The target was a DUF2635 domain-containing protein from an unclassified Bradyrhizobium.

Target sequence, possibly a single domain (residues unprefixed): MKNVFVKPARDADGNPMLVRDPQTMTPLDPAGEWKPLSQFWSRRLRDADVIEAAASPATVIAPPASPAQPLG

Starting antibody Fv (heavy chain H: and light chain L:, each numbered sequentially): VH: EVKLQQSGAELVKPGASVKLSCTASGFTLSSFYMHWVKQRPGQGLEWIGRIKPSNGDIKYDPKFQGKATITVDMYSNIAYLRLTSLTSEDTAVYYCGRGLGTRRFPLWGAGTTVTVSS VL: DIELTQSPSSVPVTLGESVSISCRSSTSLLDKFGDNLLYWFLQRPGQSPQLLIYYASDRASGVSDRFSGSGSGTDFTLRISRVEAGDFGVYYCLQIQDGIHTFGSGTKLEIK

Folding the sequences together gives this model.
């Protein structure tokens, strides 16, 4: 199965949307993660809940993130 | 068909108030951030503010604090922009928008012209 | 206050030429998660604005690959290759910071 590097889309305030991996039950990292191109992740891409991105180490010092209940 | 239909042109006197409407068809307003944008004749775009559907939270550009009030009626599926203490600087086209600044399904209304004239 | 300055304010272009439009921010638009929250819109005469580019470089769905965005931090560029009749209008950059949206000053692309 192909892997794609994905990260959450941003809501209208610029915050990462909360997208949980159904296998791990953890939120998708705002900086992105490698995920299999499964039926679940393909649908998230189609619906623009996540975007395909280039893998990049985050160089910005991030403050602690507080995921909010999403919807844009 | 998914649409935002905006109310008709307004001719108003200085000092008055006006309430513009933006009716959503084909989707539910409560599911999307709704935005208002101002464009004076021959000028660029100015973001006024937005309302967050999950909790009704509103953010305004500081320039519009006290000038503009954004509300929604979830039962009628209408977003509103109220402008107060009108002056000639408020003469503009006012757009409503869904999902502005996001990838998720952006949609604009056609705009409502407000003319402030004595 | 964040300012977005676009240049040039107007550019005459012949059909088939390529053109670049600049957007400069008073502060860095690279956020803590590694994205530049910078967007490009086209407003054709008499029409509502249309999203072209999000995150500085990602084309919106259905937008021609003749449009490409680049840049990071404070300096951003929109390039339009092989300009067509439908490309004329005013281009705006937009940024989001702390939920506040700011439009750039606009660049008018017009027929030479």
């Amino acid at each position: 199965m192909k892997n794609v590097f994905v990260k959450p889309a941003r809501d209208a305030d610029g915050n990462p949307m909360l997208v949980r991996d159904p296998q791990t039950m953890t939120p998708l990292d705002p900086a992105g993660e490698w995920k299999p191109l499964s039926q679940f992740w393909s649908r998230r891409l189609r619906d623009a809940d996540v975007i395909e991105a280039a893998a990049s180490p985050a160089t910005v010092i991030a403050p602690p993130a507080s995921p909010a209940q999403p919807l844009g | 068909e998914v649409k935002l239909q905006q109310s008709g042109a307004e001719l108003v006197k200085p000092g008055a108030s006006v309430k513009l409407s933006c009716t959503a068809s084909g989707f539910t307003l409560s599911s999307f951030y709704m935005h208002w944008v101002k464009q004076r004749p021959g000028q660029g775009l100015e973001w006024i503010g937005r309302i967050k559907p999950s909790n009704g939270d509103i953010k305004y550009d500081p320039k519009f604090q006290g000038k503009a009030t954004i509300t929604v009626d979830m039962y009628s599926n209408i977003a509103y922009l109220r402008l107060t203490s009108l002056t000639s600087e408020d003469t503009a086209v006012y757009y409503c928008g869904r999902g502005l600044g996001t990838r998720r399904f952006p949609l604009w209304g056609a705009g409502t012209t407000v003319t402030v004239s004595s | 206050d964040i300012e977005l300055t676009q240049s040039p304010s107007s550019v005459p272009v012949t059909l088939g030429e390529s053109v670049s439009i600049s957007c400069r921010s008073s502060t860095s638009l690279l956020d803590k998660f590694g994205d530049n929250l910078l967007y490009w819109f086209l407003q054709r005469p008499g029409q509502s604005p249309q999203l072209l580019i999000y995150y500085a470089s990602d084309r919106a769905s259905g937008v021609s690959d003749r449009f490409s965005g680049s840049g990071s931090g404070t300096d951003f560029t929109l390039r339009i290759s092989r300009v067509e009749a439908g490309d004329f209008g005013v281009y705006y950059c937009l940024q989001i910071q702390d939920g506040i949206h700011t439009f750039g000053s606009g660049t008018k692309l017009e027929i030479k």

All structures described here, and all gains, losses and ties in binding, were computed rather than measured.

## Candidate 1

The first candidate, L:D31E/L:F33I/L:D35R, altered CDR-L1. L:D31 had formed a salt bridge with R10, L:D35 had bridged to both K7 and R10, and L:F33 had rested against R10, P16 and P30.

In terms of predicted binding, these substitutions made the binder far inferior to the starting design, which remained the incumbent. No reliable pose emerged. An arginine facing K7 and R10 plausibly turned attraction into repulsion, although its effect was not isolated.

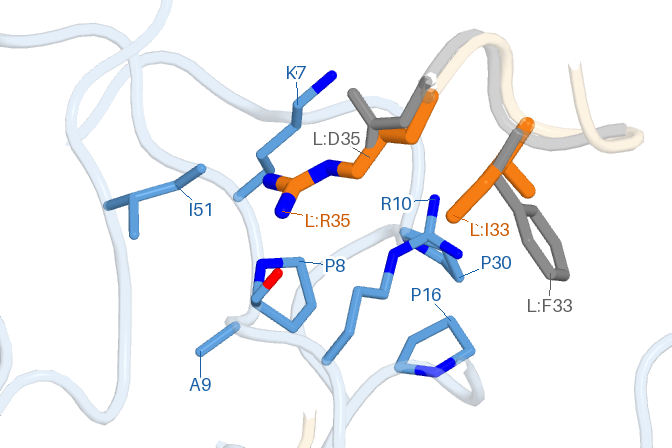
L:F33I and L:D35R are overlaid on the earlier pose near K7, R10, P16 and P30, with old side chains gray, new ones orange and target residues blue. Dashes in these pictures mark polar contacts in a single prediction; the text goes by what most predictions agree on, which may be fewer bonds.

## Candidate 2

H:Y33Q/H:L100Y replaced a CDR-H1 tyrosine that lay against D11, A12 and D13, and a CDR-H3 leucine that grazed A12.

With the pair installed, the design was predicted to be an inferior binder, and its placement became uncertain. Glutamine may have been a poor replacement for a flat ring, or the added tyrosine may have crowded A12.

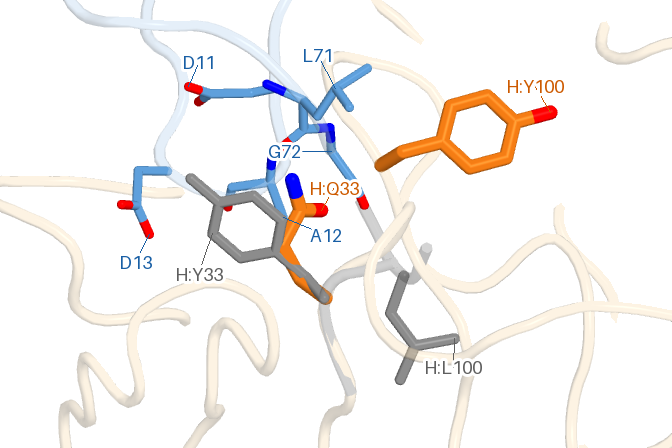
H:Y33Q and H:L100Y are overlaid on the earlier pose near D11, A12 and D13.

## Candidate 3

L:K32S/L:F33Y changed a lysine with no lasting target contact and the neighboring ring, which met R10, P16 and P30.

Under these substitutions, the modelled interface became neither stronger nor weaker, and the incumbent stayed. Serine made no steady contact, while tyrosine kept the partners of phenylalanine, suggesting room for a hydroxyl but little use for it.

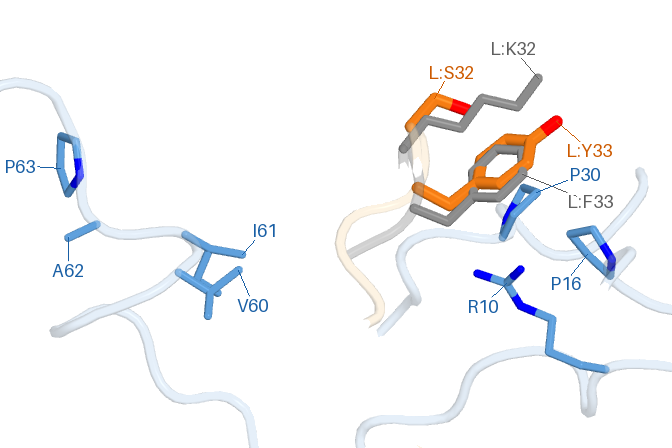
L:F33Y and L:K32S are shown with R10, P16 and P30.

## Candidate 4

L:Y55W/L:H101V altered two backbone-binding residues. L:Y55 in CDR-L2 had hydrogen-bonded to the R10 backbone and leaned on R10 and I51; L:H101 in CDR-L3 had hydrogen-bonded to the A12 backbone.

By the model's reckoning, this variant was a much weaker binder than the incumbent, with no dependable pose. Both bonds were probably at risk, since valine has no polar side-chain group and tryptophan places its donor differently from tyrosine.

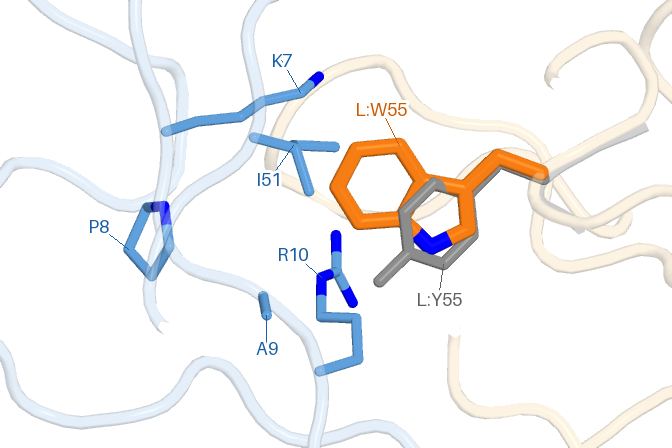
L:Y55W is overlaid on the earlier pose near K7, R10 and I51.

## Candidate 5

H:R50K/H:T102S/L:G34P replaced the CDR-H2 arginine paired with D13, a threonine that brushed R10, D11 and A12, and a glycine that just reached K7.

With these changes made, the binder was expected to bind much worse. It could not be placed with confidence. Lysine preserves charge but lacks arginine's reach and forked bonding geometry, and proline may have distorted CDR-L1; the contributions could not be separated.

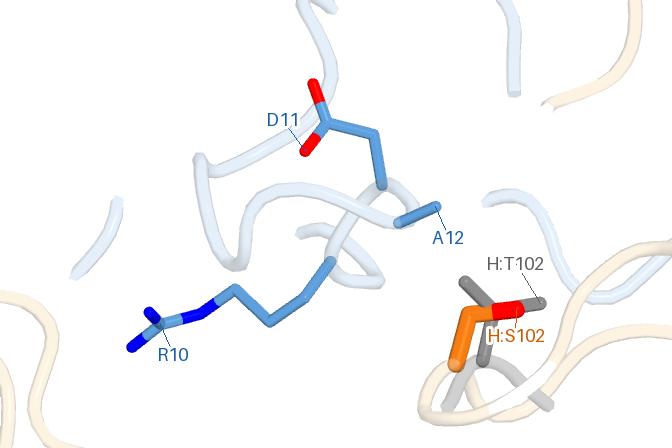
H:T102S is overlaid on the earlier pose beside R10, D11 and A12.

## Candidate 6

H:F32Y/H:N55D changed residues in CDR-H1 and CDR-H2 that had no persistent contact with the target.

In terms of predicted binding, the pair left the binder on par with the incumbent and was not retained. Neither new residue engaged the target, which probably explained the tolerance.

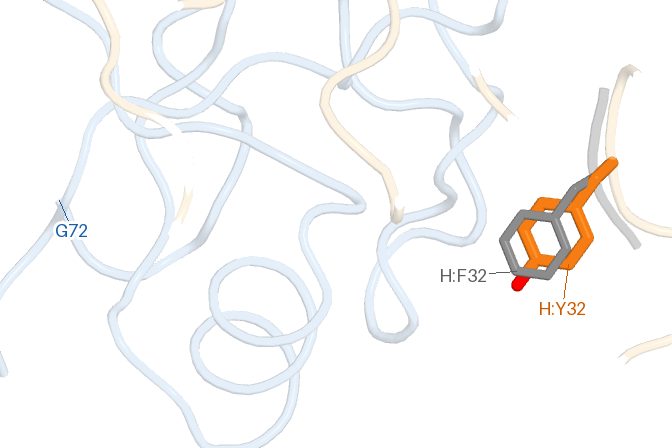
H:F32Y is shown with the target's G72.

## Candidate 7

L:D35N/L:I96F/L:G99D neutralized the aspartate bridging K7 and R10 and changed two CDR-L3 residues: L:I96, which pressed on D13, and L:G99, which skimmed it.

With all three installed, the candidate was predicted to be a far inferior binder and had no credible pose. Asparagine cannot form salt bridges, and extra bulk and negative charge beside D13 may have compounded the loss.

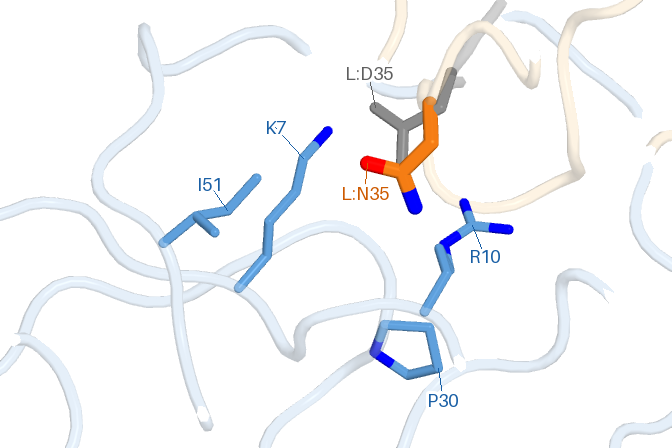
L:D35N is overlaid on the earlier pose near K7 and R10.

## Candidate 8

H:Y33L/L:L37R exchanged the ring lying on D11, A12 and D13 and the CDR-L1 leucine nestled against R10 and G14.

Under this pair, the computed interface became much weaker, and the pose was unresolved. Arginine would have brought like charge close to R10, while leucine may have covered the D11–D13 stretch less well than a ring.

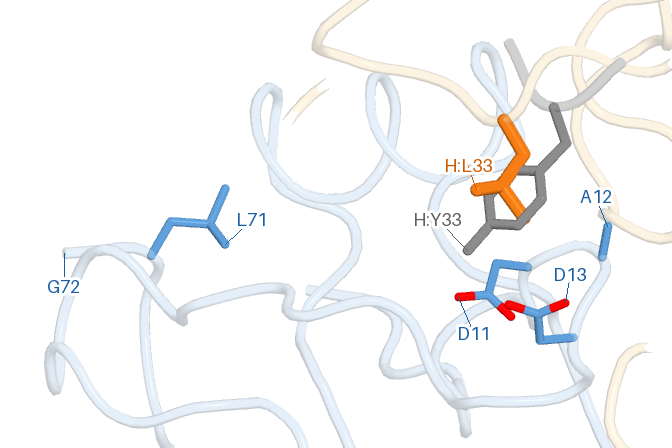
H:Y33L is shown with D11, A12 and D13.

## Candidate 9

L:F33Y/L:L37W enlarged two residues flanking R10. L:F33 had also touched P16 and P30, and L:L37 had touched G14.

By the model's reckoning, the variant bound far more weakly than the incumbent, without a trustworthy pose. Because L:F33Y had been tolerated in candidate 3, suspicion fell on tryptophan, which was probably too large for the space by R10 and G14.

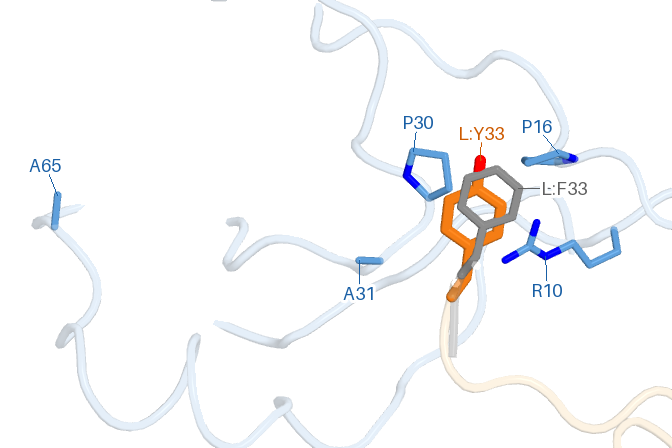
L:F33Y is shown with R10, P16 and P30.

## Candidate 10

H:Y33F/L:D58Y removed the hydroxyl from the ring on D11, A12 and D13, and replaced a CDR-L2 aspartate that had no steady partner.

With these changes made, the binder was expected to bind better, and it became the incumbent. H:F33 kept the same partners, while L:Y58 reached I51. The pose shifted, bringing H:D57 near the like-charged D13. New hydrophobic contact with I51 was a plausible benefit, though neither substitution was tested alone.

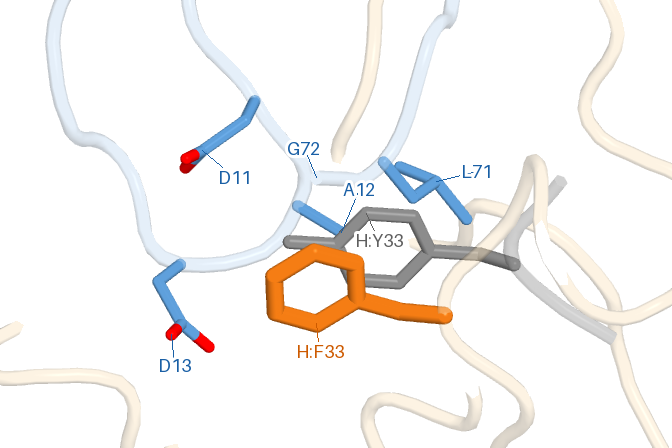
H:Y33F is shown against D11, A12 and D13.

## Candidate 11

H:T102L/L:D35W/L:L37S replaced the threonine now resting on D11 and A12, the aspartate paired with K7 and R10, and the leucine against R10 and G14.

In terms of predicted binding, the set made the binder far inferior to the incumbent. No convincing pose was found. The surroundings of R10 had presumably lost both a complementary charge and a close-fitting nonpolar surface.

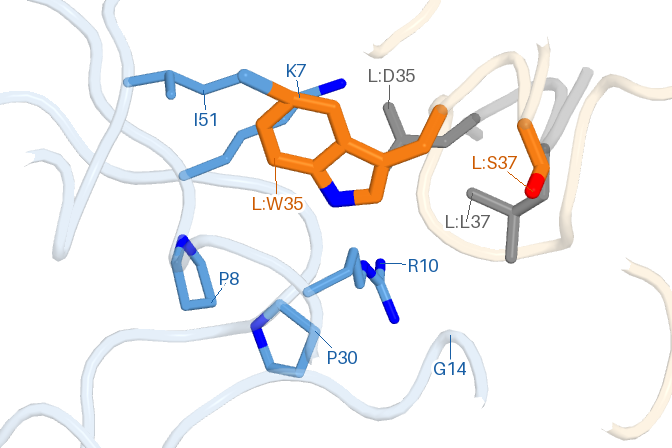
L:D35W and L:L37S are shown with K7, R10 and G14.

## Candidate 12

In H:G99S/H:R103P/L:H101K, the original glycine had grazed A12. The arginine had lain against A48 and I51 and hydrogen-bonded to the V50 backbone, and the histidine had bonded to the A12 backbone.

With these installed, the design was predicted to be a superior binder and took over as incumbent. The pose shifted again. H:S99 still grazed A12 and L:K101 preserved the hydrogen bond, but H:P103 had no steady contact. The contacts did not explain the gain; proline may have stiffened CDR-H3 in a useful shape.

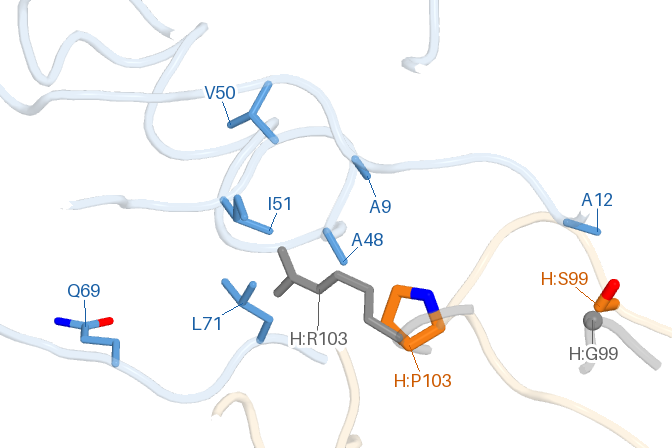
H:R103P and H:G99S are shown with A12, A48, V50 and I51.

## Candidate 13

H:G101L/L:F33I replaced a CDR-H3 glycine that lightly touched R10, D11 and A12, and the phenylalanine on R10, P16 and P30, which now also made a backbone hydrogen bond to K7.

Under these substitutions, the modelled interface became weaker. H:L101 met M17 instead, and L:I33 kept its packing and added A31 but lost the bond to K7. The new contacts apparently did not make up for that loss or for extra bulk in CDR-H3.

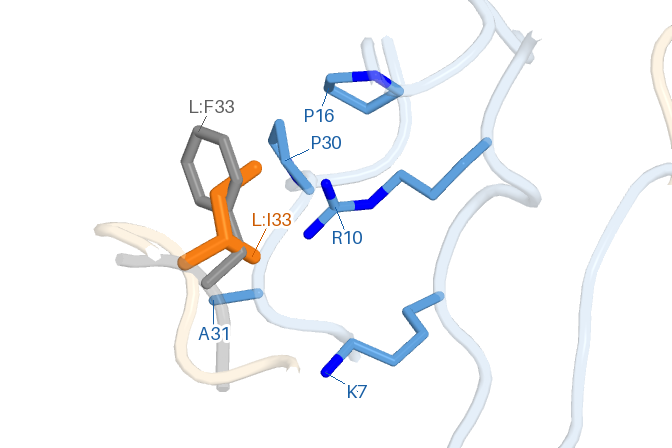
L:F33I is shown with K7, R10, P16, P30 and A31.

## Candidate 14

H:L29I/H:F32Y/H:F105G changed two CDR-H1 residues and one in CDR-H3, none in sustained contact with the target.

By the model's reckoning, this variant was a stronger binder, and it replaced the incumbent. The new residues made no steady contacts either, but H:T102 settled onto D11 and A12 while H:R104 stopped packing on A48. The effect seemed indirect, perhaps a rearrangement of CDR-H3. H:F32Y had appeared in the neutral candidate 6, hinting that the other changes mattered more.

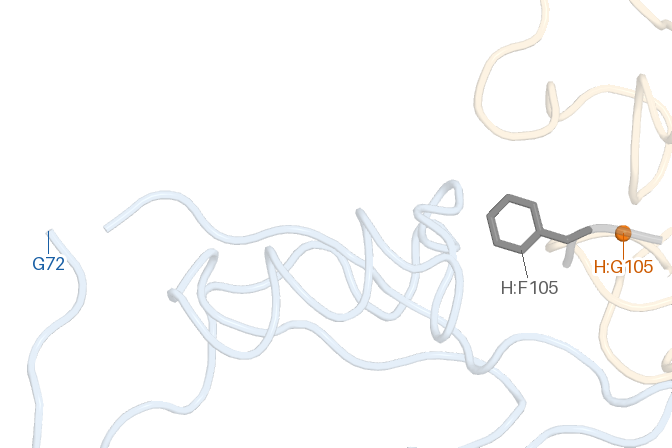
H:F105G is shown with the target's G72.

## Candidate 15

H:F33Y/H:T102P restored the hydroxyl to the ring on D11, A12 and D13, and replaced the threonine lying on D11 and A12.

With both changes made, the binder was expected to bind worse. H:Y33 gained a hydrogen bond to D11 and H:L100 a backbone bond with A12, but H:P102 only brushed A9 and R10. H:R104 lost its salt bridge to D49 and its bond to the D47 backbone, and L:G99 lost its backbone bond with D13. Proline may have reshaped CDR-H3 at a cost exceeding the gains.

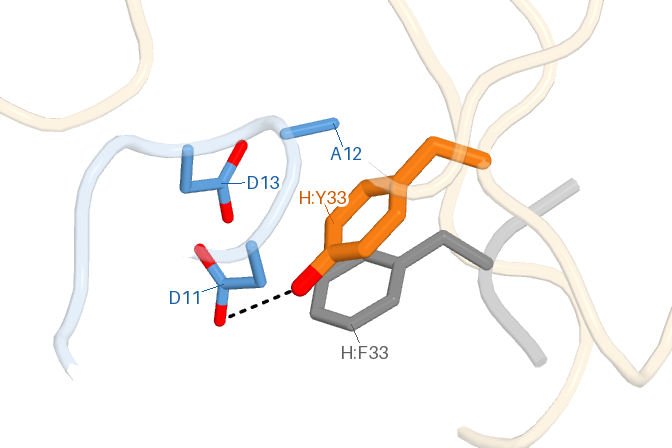
H:F33Y is shown with D11, A12 and D13.

## Candidate 16

H:G56R/H:P106E/L:K32S altered residues in CDR-H2, CDR-H3 and CDR-L1 that had no stable target partners.

In terms of predicted binding, the candidate was on par with the incumbent, which was kept. The new residues likewise found no partners. H:R104 gained contact with A9, M17 and the R10 backbone but released the D47 backbone, and H:T102 no longer packed on D11 and A12. These changes apparently balanced.

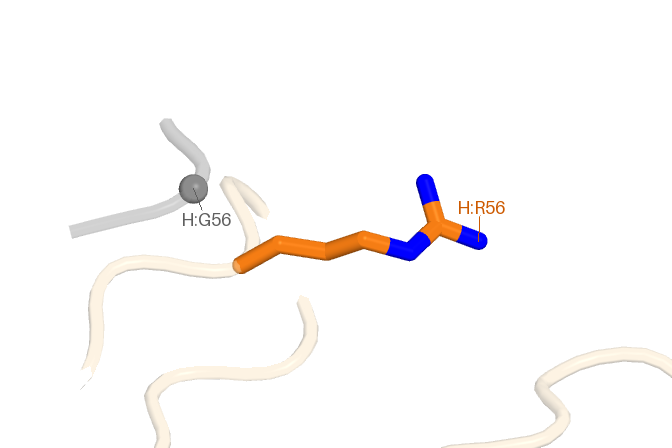
H:G56R is shown, with no target residue near enough to be drawn.

## Candidate 17

H:P103L/H:R104Q/L:Y58R replaced the proline now touching A48, the arginine bound to D49 and the D47 backbone, and the tyrosine that met I51 and hydrogen-bonded to the E52 backbone.

With these installed, the design was predicted to be an inferior binder. H:L103 spread over A9, A48 and I51, L:R58 kept the tyrosine's contacts, and H:L100 gained a backbone bond with A12. However, H:Q104 held no partner, and H:T102 lost its packing. The missing salt bridge to D49 was a likely contributor.

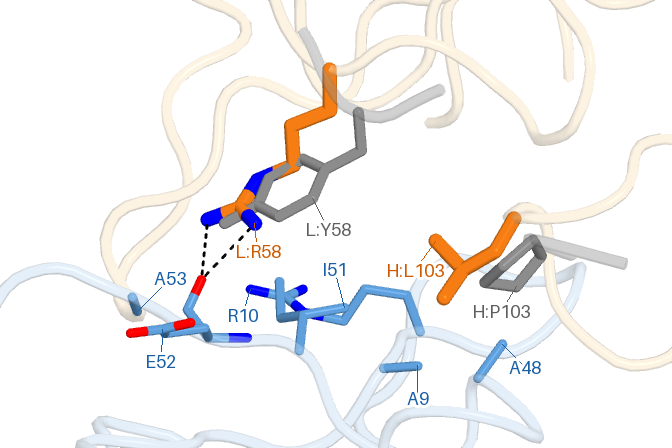
H:P103L and L:Y58R are shown with A9, A48, I51 and E52.

## Candidate 18

H:I58T/L:K32S changed two residues, in CDR-H2 and CDR-L1, that made no regular contact with the target.

Under this pair, the computed interface became weaker. Neither replacement engaged the target. H:D57 moved away from D13, but H:R104 lost its salt bridge to D49. Since L:K32S had featured in two neutral candidates, H:I58T was the likelier cause, through an indirect route that the contacts did not reveal.

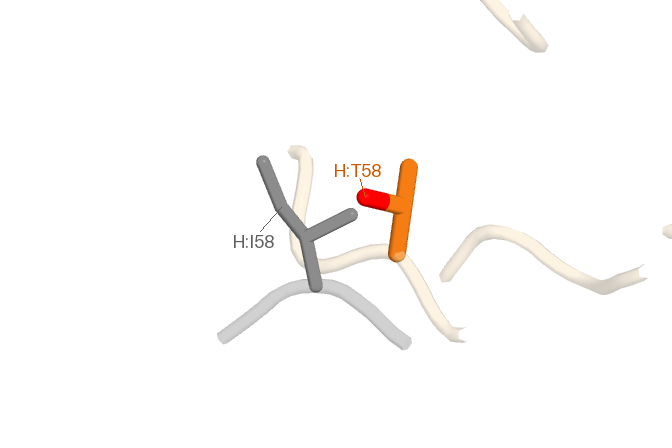
H:I58T is shown, with no target residue within drawing range.

## The resulting design

Candidate 14 was the best overall, carrying H:Y33F/L:D58Y, H:G99S/H:R103P/L:H101K and H:L29I/H:F32Y/H:F105G. It was predicted to bind far better than the starting design, with moderate confidence in the modelled interface.

Final sequence: VH: EVKLQQSGAELVKPGASVKLSCTASGFTISSYFMHWVKQRPGQGLEWIGRIKPSNGDIKYDPKFQGKATITVDMYSNIAYLRLTSLTSEDTAVYYCGRSLGTPRGPLWGAGTTVTVSS VL: DIELTQSPSSVPVTLGESVSISCRSSTSLLDKFGDNLLYWFLQRPGQSPQLLIYYASYRASGVSDRFSGSGSGTDFTLRISRVEAGDFGVYYCLQIQDGIKTFGSGTKLEIK

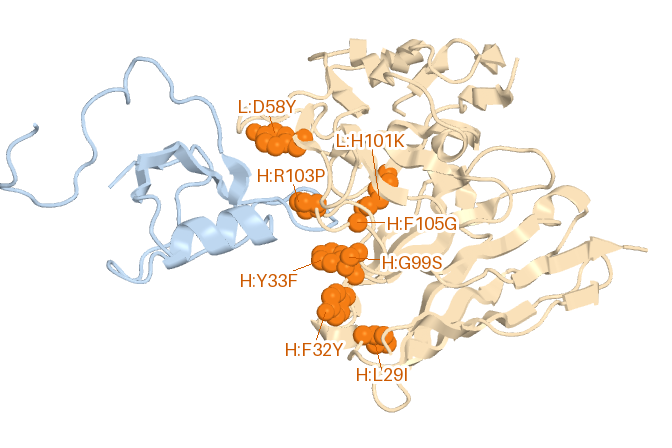
The final complex is shown with the target pale blue, the binder pale orange and side chains that differ from the start as orange spheres.

The predictions favored a binder that enclosed the target's R10–G14 loop, although grouped substitutions left individual contributions uncertain. On the basic side, they favored acids at L:31 for R10 and L:35 for K7 and R10, leucine at L:37, phenylalanine or tyrosine at L:33, and tyrosine at L:55. Around D11–D13, they favored an aromatic ring at H:33, arginine at H:50, threonine at H:102, isoleucine and glycine at L:96 and L:99, and a hydrogen-bond donor such as lysine at L:101. At the edge, the preferred design offered L:Y58 to I51 and H:R104 to D49, with proline at H:103 and glycine at H:105 possibly shaping CDR-H3.

The changes to avoid, by the same predictions, were loss of the acid at L:35, positive charge or extra bulk beside R10, added bulk or acid near A12 and D13 in the third CDRs, and anything that broke the H:R104–D49 salt bridge. Additional contacts did not reliably improve predicted binding when established polar pairings were lost.